Biochemist: Which surface of the target does this antibody Fv cover?

Structural biologist: A largely helical patch, with adjoining strand and loop residues, on a nuclear transport factor 2 family protein from Bacillales. All structures and binding effects here are computed, not measured.

Biochemist: The target sequence is: MASGNFLEAQATEILKVFQSSLVTQDLERWLTLFREDAVVEFPYAPEGYTQRLVGIEEIRNYIFELFKQMNILSFSSPDLFVSKDKLVAEYTCDAVMTGTEKTYRQRYISMFHLKDGKITLFKDYWNPTVLLEVAQD

The starting Fv is: VH: QITLKESGPTLVKPTQTLTLTCTVSGFSLTTAAVHWIRQPPGKALEWLGVIWDLGPKRYNAAFMSRLTITKDNSKNQVVLTMNNMDPVDTATYYCARFGTHSSPDYYWGQGTLVTVSS VL: DIQMTQSPSSLSASVGDRVTITCKASQDVSNALAWYQQKPGKAPKLLIYDATNLQTGVPDRFSGSGYGTDFTFTISSLQPEDIATYFCQQSYSFPFTFGQGTKLEIK

Predicted starting complex, target first:
């Protein structure tokens, strides 16, 4: 069955590029994963933080600013769950905050909706208490 | 016109510390990362590390115990410091700015040969 | 570290010949691969980025192909000014790593 193996291979490639390009800060390679009209949501973002990004330019600007705030050192290998046009990945990262040099270790669940091999919706679930703690002086 | 130029000693004795300066022109160090790369004679290039526009750094693990990269944005200078030099560290040292989406061109300094010998 | 294995190590060809150089990565690097030209005493010059994209100002006789681990660099019709060493570089993960190069000479 070509569709099942194809979907898992596609999902693996998406996550490899997603993770590696964030570590090397290759913003434009990371953006190739997304459609021009893609949406990013941050369902657990606290009040006052960005909740939603619409379109590739808002996504670009957000990630550009993220690279100023933290240096992502590594990601764990993701646990992938693929069904039809959806991809869910569970993984962790280790990062260092730029200004304070505090260690930031975060656990993610990332949900992606795909169309024609590109992301149309990315729901970025992370633990807000971890982020709020490293954002303090 | 964007340029990078390496300067510093061309001869260093074993165990000494090497300090090289990369002076940039035509762009601000607050808007682009600078990489250090070296090339031993007749061998492949080796990536040493990067310093990003806001100051975060990343080093090649093979060198990180003796390598430091710093910068002074107001002087347009990026500085490479490498402790405990050995003859195997003889190489041409380059600083470089790699391309981005908004500025896709790559820029390399002309390089400076550093010889490590008694 | 991702090892980049390049072949051949040297190559001699005539003006007008088609020249092909290969680069193999020890791990999947997606399309994060660049090809450089380096002339003696000079810094490297980028020719191809993202495996297939021609850098601005580079003649279209140069091309690249491949994805994942196997990459090919081609000069469709060799010119006298193409005498140089050519090498690949992956930018998929740190540390960035380079092939050892292919020295190209004109017969």
């Amino acid at each position: 069955m070509a569709s099942g193996n194809f979907l898992e291979a596609q999902a693996t490639e998406i996550l490899k590029v997603f993770q590696s390009s964030l570590v090397t800060q290759d913003l434009e390679r990371w953006l190739t994963l997304f459609r021009e009209d893609a949406v990013v949501e941050f369902p657990y973002a606290p009040e006052g933080y960005t909740q939603r990004l619409v379109g590739i330019e808002e996504i670009r600007n957000y990630i550009f600013e993220l690279f100023k705030q933290m240096n992502i050192l590594s990601f764990s290998s993701p646990d992938l769950f693929v069904s039809k046009d959806k991809l869910v990945a569970e993984y962790t990262c280790d990062a260092v905050m730029t200004g304070t040099e505090k260690t930031y270790r975060q656990r993610y669940i990332s949900m992606f909706h795909l169309k024609d091999g590109k992301i149309t919706l990315f729901k970025d679930y992370w633990n807000p208490t971890v982020l709020l703690e490293v954002a303090q002086d | 016109q964007i340029t990078l130029k390496e300067s510093g000693p061309t001869l260093v004795k074993p165990t000494q510390t090497l300090t090289l300066t990369c002076t940039v022109s035509g762009f601000s160090l607050t808007t682009a990362a600078v990489h250090w790369i070296r090339q031993p004679p007749g061998k492949a290039l080796e990536w040493l590390g990067v310093i990003w526009d806001l100051g975060p750094k990343r080093y090649n693990a093979a060198f990180m115990s003796r390598l430091t990269i710093t910068k002074d944005n107001s002087k347009n200078q990026v500085v490479l410091t490498m402790n405990n030099m050995d003859p195997v560290d003889t190489a041409t040292y380059y600083c470089a700015r790699f391309g981005t989406h908004s500025s896709p061109d790559y820029y390399w300094g002309q390089g400076t040969l550093v010889t490590v010998s008694s | 570290d991702i090892q980049m294995t390049q072949s051949p190590s040297s190559l001699s060809a005539s003006v007008g010949d088609r020249v092909t150089i290969t680069c193999k990565a020890s791990q999947d690097v997606s399309n994060a691969l660049a090809w450089y030209q380096q002339k003696p005493g000079k810094a490297p010059k980028l020719l191809i980025y993202d495996a297939t994209n021609l850098q601005t100002g580079v003649p279209d006789r140069f091309s690249g192909s491949g994805y994942g681990t196997d990459f090919t660099f081609t000069i469709s019709s060799l010119q006298p000014e193409d005498i140089a060493t050519y090498f690949c570089q992956q930018s998929y993960s740190f540390p960035f790593t380079f092939g050892q190069g292919t020295k190209l000479e004109i017969k």

How do we name residues?

Structural biologist: H: and L: mark the binder's heavy and light chains; target residues have no prefix. Numbering is sequential along each chain. Each variant is made from, and compared with, the best design so far, the reference.

Biochemist: H:R58 lies against L73 and hydrogen-bonds to its backbone, while L:D28 sits near the like-charged E13. Do H:R58S and L:D28E together reduce predicted affinity?

Structural biologist: Yes, it seems to fall sharply. No reliable pose emerges. Serine is probably too short to reach L73, and glutamate keeps the negative charge, but their effects can't be separated.

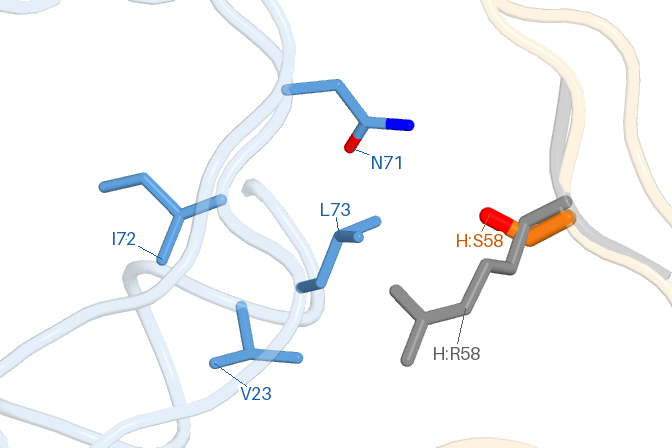
H:R58S laid onto the reference pose near V23, N71 and L73, with the old side chain gray, the new orange and target residues blue. Throughout, dashed lines are the polar contacts of just the one model drawn; the text goes by what most predictions agree on, which may be fewer bonds.

Biochemist: H:K57, in CDR-H2, only grazes N71. Would you expect H:K57R to help engagement?

Structural biologist: No, predicted engagement seems unaffected, so the reference stays. Arginine also just brushes N71, as one might expect of a conservative swap at the rim.

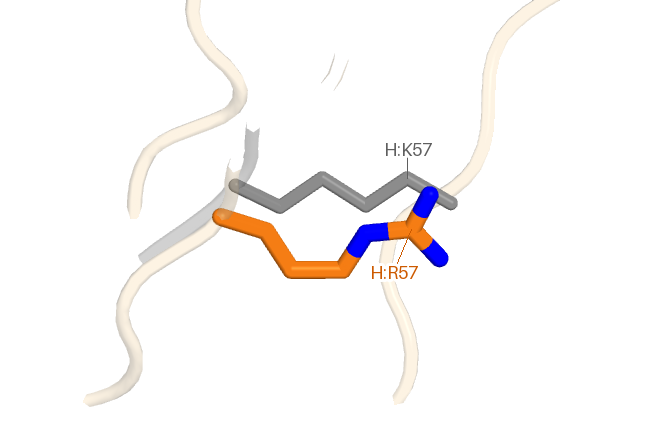
H:K57R, with no target residue close enough to draw.

Biochemist: Back to the arginine on L73 and the aspartate near E13. Does H:R58Y with L:D28T make a better binder?

Structural biologist: No, a far worse one is predicted, with no dependable pose. Threonine should ease any repulsion from E13, so I suspect the lost arginine, though this pair doesn't isolate it.

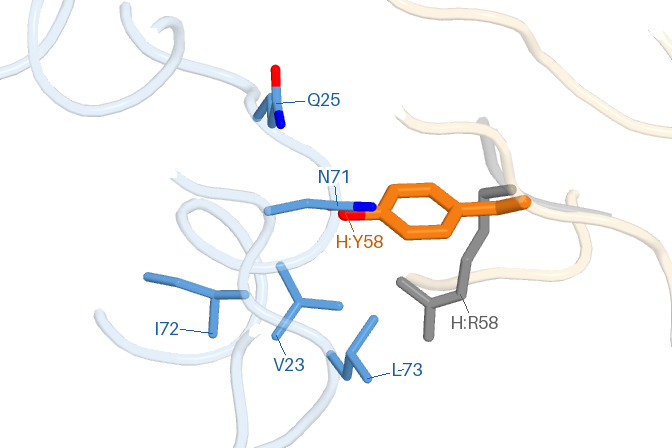
H:R58Y laid onto the reference pose, near V23, Q25 and L73.

Biochemist: L:Y92, in CDR-L3, rests against K16 and S20 and hydrogen-bonds to the K16 backbone. Say we introduce L:Y92D. Gain, loss or no real change?

Structural biologist: A large predicted gain, and this becomes the reference. Aspartate forms salt bridges with K16 and R29 and a hydrogen bond with S20. Nearby, L:D28 gains a backbone hydrogen bond with K16, and R29 trades its links to L:N31 and L:D50 for a hydrogen bond with L:S30. A compact acid seems well suited to sitting between these basic side chains.

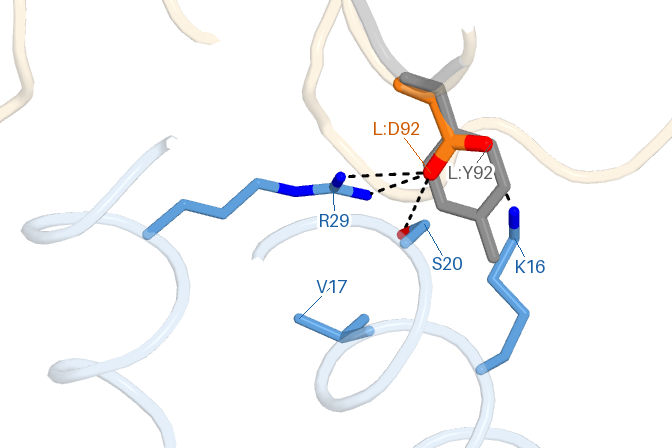
L:Y92D among K16, V17, S20 and R29.

Biochemist: H:H101, in CDR-H3, now touches E28 and T32, while L:F94, in CDR-L3, covers V23 and T24. True or false: H:H101A with L:F94Y should bind less tightly than the reference.

Structural biologist: True, much less tightly in the prediction. Alanine makes no lasting contact, and tyrosine keeps only T24. Either loss of packing could contribute.

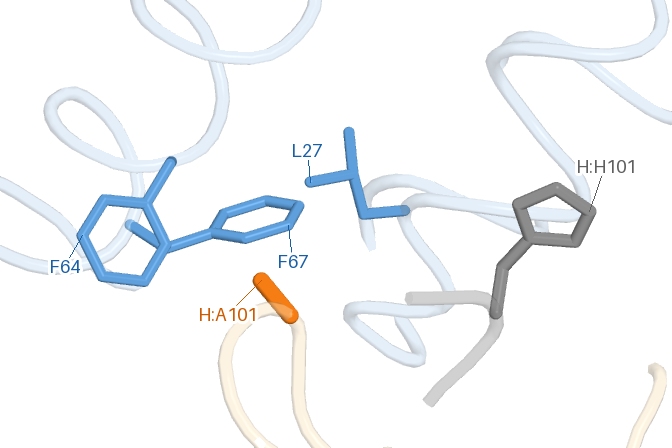
H:H101A near L27, F64 and F67, with the reference laid onto the variant's pose.

Biochemist: Does H:R58L alone, replacing the arginine bonded to the L73 backbone, reduce predicted affinity?

Structural biologist: Yes, it seems to drop steeply, and the pose becomes uncertain. Leucine is shorter, and its side chain cannot donate a hydrogen bond. Arginine's reach and polar tip probably matter, which also fits the serine and tyrosine variants.

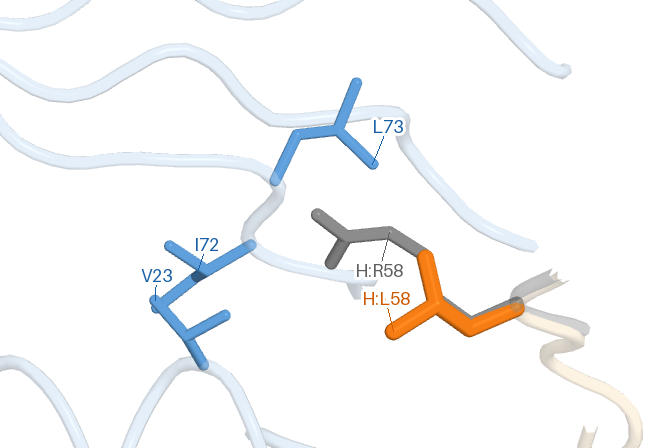
H:R58L laid onto the reference pose, near V23, I72 and L73.

Biochemist: L:D92 pairs with K16 and R29 and bonds to S20. Would you expect L:D92H to help engagement?

Structural biologist: No, it should hinder engagement severely. The binder can't be placed reliably. Histidine lacks the negative charge, as does the original tyrosine, suggesting that charge is what this site rewards.

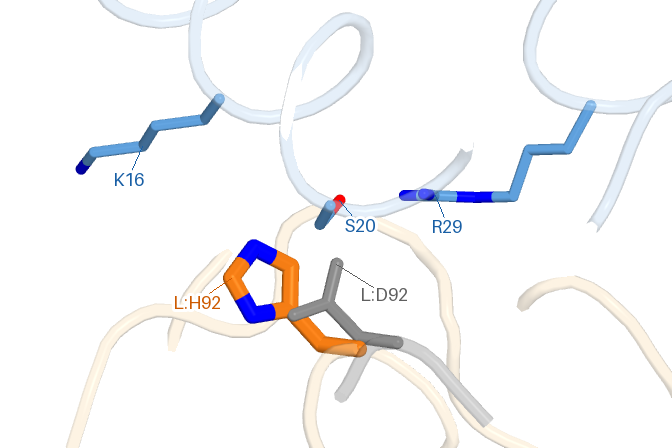
L:D92H with K16, S20 and R29.

Biochemist: H:S102, in CDR-H3, touches E28, and L:F94 lies on V23 and T24. Does H:S102Q with L:F94Y make a better binder?

Structural biologist: No, a worse one is predicted. Both new side chains keep the same partners, so the contacts don't explain the decline.

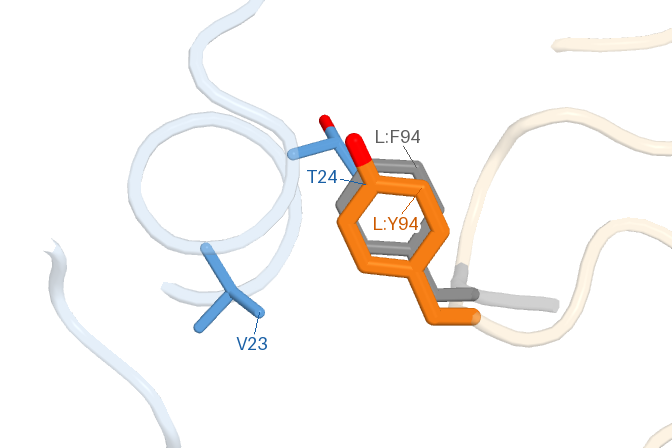
L:F94Y beside V23 and T24.

Biochemist: Say we combine H:S102N, at that E28 contact, with L:S30W, replacing the CDR-L1 serine bonded to R29. Gain, loss or no real change?

Structural biologist: A large predicted loss, with no trustworthy pose. Bulky tryptophan may crowd the polar network around R29, although asparagine could share the blame.

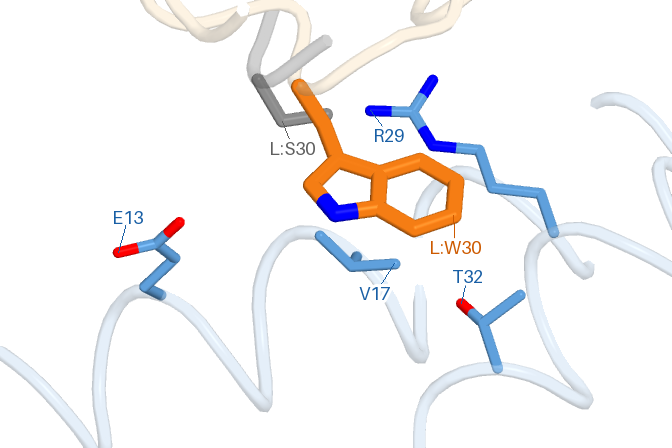
L:S30W with E13, V17, R29 and T32.

Biochemist: True or false: H:H101F alone, replacing the histidine against E28 and T32, should bind less tightly.

Structural biologist: True, modelled binding is far weaker. Phenylalanine keeps E28 but meets R60 instead of T32. A ring alone is apparently insufficient; histidine's polarity may better suit this charged surface.

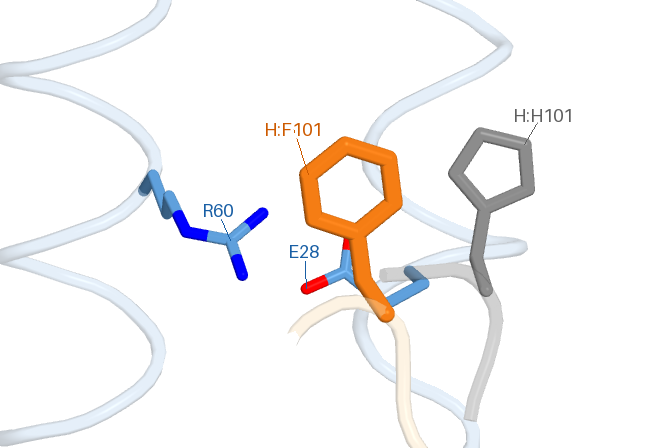
H:H101F near E28 and R60, with the reference laid onto the variant's pose.

Biochemist: In CDR-H2, H:W52 lies against Q25 and hydrogen-bonds to it, while H:L54 touches K68. Do H:W52Q and H:L54F together reduce predicted affinity?

Structural biologist: No, it seems to increase, and both carry forward into the reference. Glutamine still touches Q25 and now hydrogen-bonds to the T24 backbone. Phenylalanine reaches F64 and F67 as well as K68. That aromatic packing plausibly helps, but neither mutation can take sole credit.

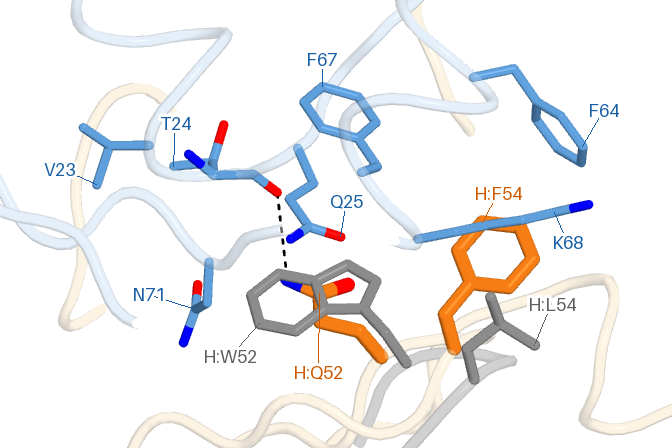
H:W52Q and H:L54F with T24, Q25, F64, F67 and K68.

Biochemist: H:Q52 now holds the T24 backbone, and L:V29, in CDR-L1, just skims K16 and R29. Would you expect H:Q52N with L:V29D to help engagement?

Structural biologist: No, it should hinder engagement greatly. No convincing pose remains. Asparagine may fall short of T24, or aspartate may unsettle a loop that valine helps support.

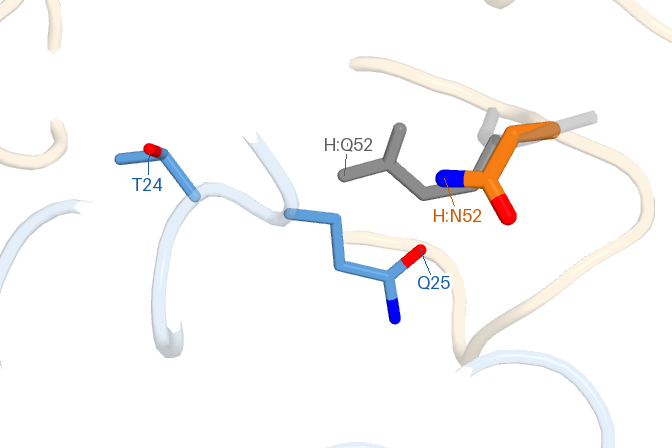
H:Q52N laid onto the reference pose, beside T24 and Q25.

Biochemist: H:F54 nestles against F64, F67 and K68, and L:S30 bonds to R29. Does H:F54E with L:S30E make a better binder?

Structural biologist: No, a worse one is predicted, in a different pose. H:E54 touches Q25, while L:E30 forms a salt bridge with K102 and approaches the like-charged E133. An acid probably suits the aromatic patch poorly, though either mutation could drive the shift.

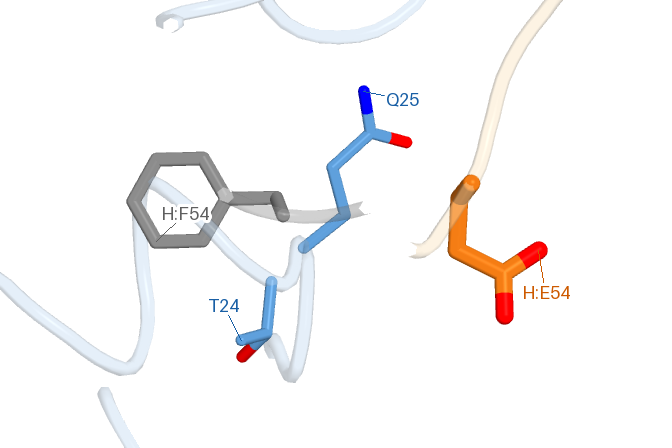
H:F54E near T24 and Q25, with the reference laid onto the variant's pose.

Biochemist: Say we put H:F54D at that aromatic patch and add L:F94M, where the ring now touches T24. Gain, loss or no real change?

Structural biologist: A large computed loss, and the pose is unresolved. Burying aspartate against phenylalanines would be costly, and flexible methionine may cover T24 less well. Their shares are unknown.

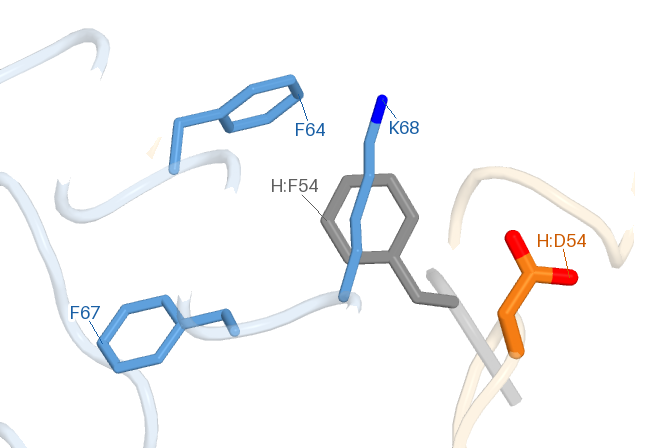
H:F54D with F64, F67 and K68.

Biochemist: In this reference, H:H101 contacts E28, R29 and T32. True or false: H:H101M should bind less tightly.

Structural biologist: True, predicted binding weakens. Methionine keeps only E28, although L:D92 picks up a hydrogen bond to S20 that this reference lacks. As in the alanine and phenylalanine variants, T32 contact disappears, suggesting that histidine fits this helix particularly well.

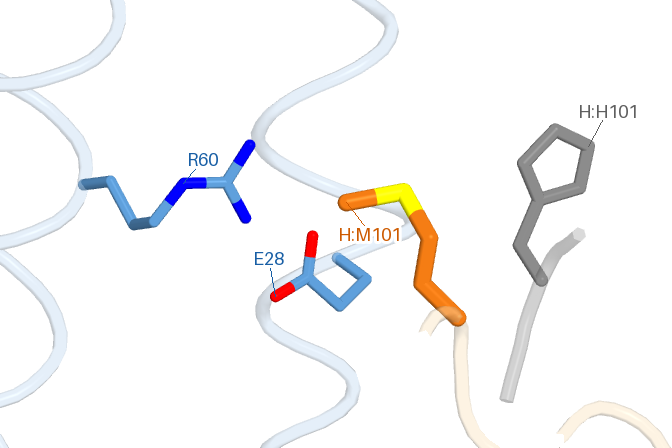
H:H101M near E28 and R60, with the reference laid onto the variant's pose.

Biochemist: H:Q52 bonds to the T24 backbone and touches Q25. Does H:Q52F reduce predicted affinity?

Structural biologist: No, it seems steady, and the reference keeps glutamine. Phenylalanine lies against T24 and Q25, perhaps replacing the hydrogen bond with packing. So losing that bond may not by itself explain the asparagine variant.

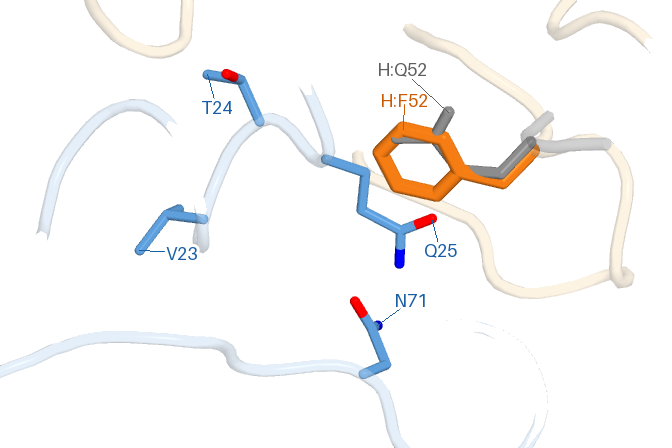
H:Q52F with V23, T24, Q25 and N71.

Biochemist: Which design comes out best overall?

Structural biologist: The one carrying L:Y92D, H:W52Q and H:L54F. It is predicted to bind far better than the start, with a confidently modelled interface.

Its sequence is: VH: QITLKESGPTLVKPTQTLTLTCTVSGFSLTTAAVHWIRQPPGKALEWLGVIQDFGPKRYNAAFMSRLTITKDNSKNQVVLTMNNMDPVDTATYYCARFGTHSSPDYYWGQGTLVTVSS VL: DIQMTQSPSSLSASVGDRVTITCKASQDVSNALAWYQQKPGKAPKLLIYDATNLQTGVPDRFSGSGYGTDFTFTISSLQPEDIATYFCQQSDSFPFTFGQGTKLEIK

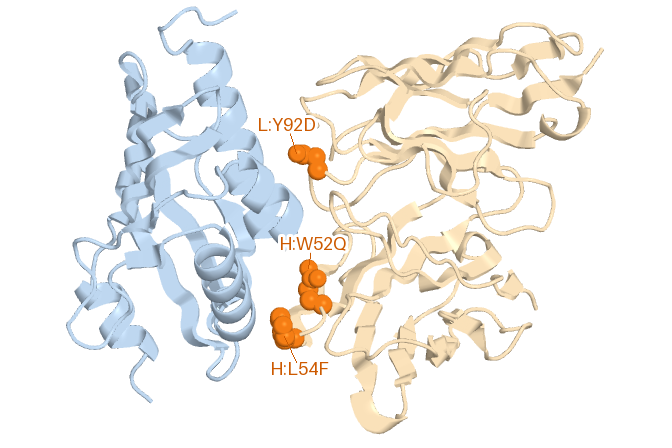
The whole final complex, with the target pale blue, the binder pale orange and side chains differing from the start as orange spheres.

Biochemist: So what does this target want from a binder?

Structural biologist: The predictions favor a small acid at L:92 between K16 and R29, arginine at H:58 against L73, and histidine at H:101 along E28, R29 and T32. Single mutations support each. They also favor phenylalanine at H:54 against F64, F67 and K68, although that evidence comes from paired mutations. H:52 accepts glutamine or phenylalanine beside T24 and Q25. L:S30 bonds to R29, L:F94 covers T24, and the unvaried framework residue L:Y67 bonds to E13.

They disfavor replacing H:R58, removing the charge at L:92, and putting nonpolar side chains at H:101. More tentatively, since these changes never come alone, they argue against acids at H:54 or L:29, bulk or negative charge at L:30, amides at H:102, and tyrosine or methionine at L:94.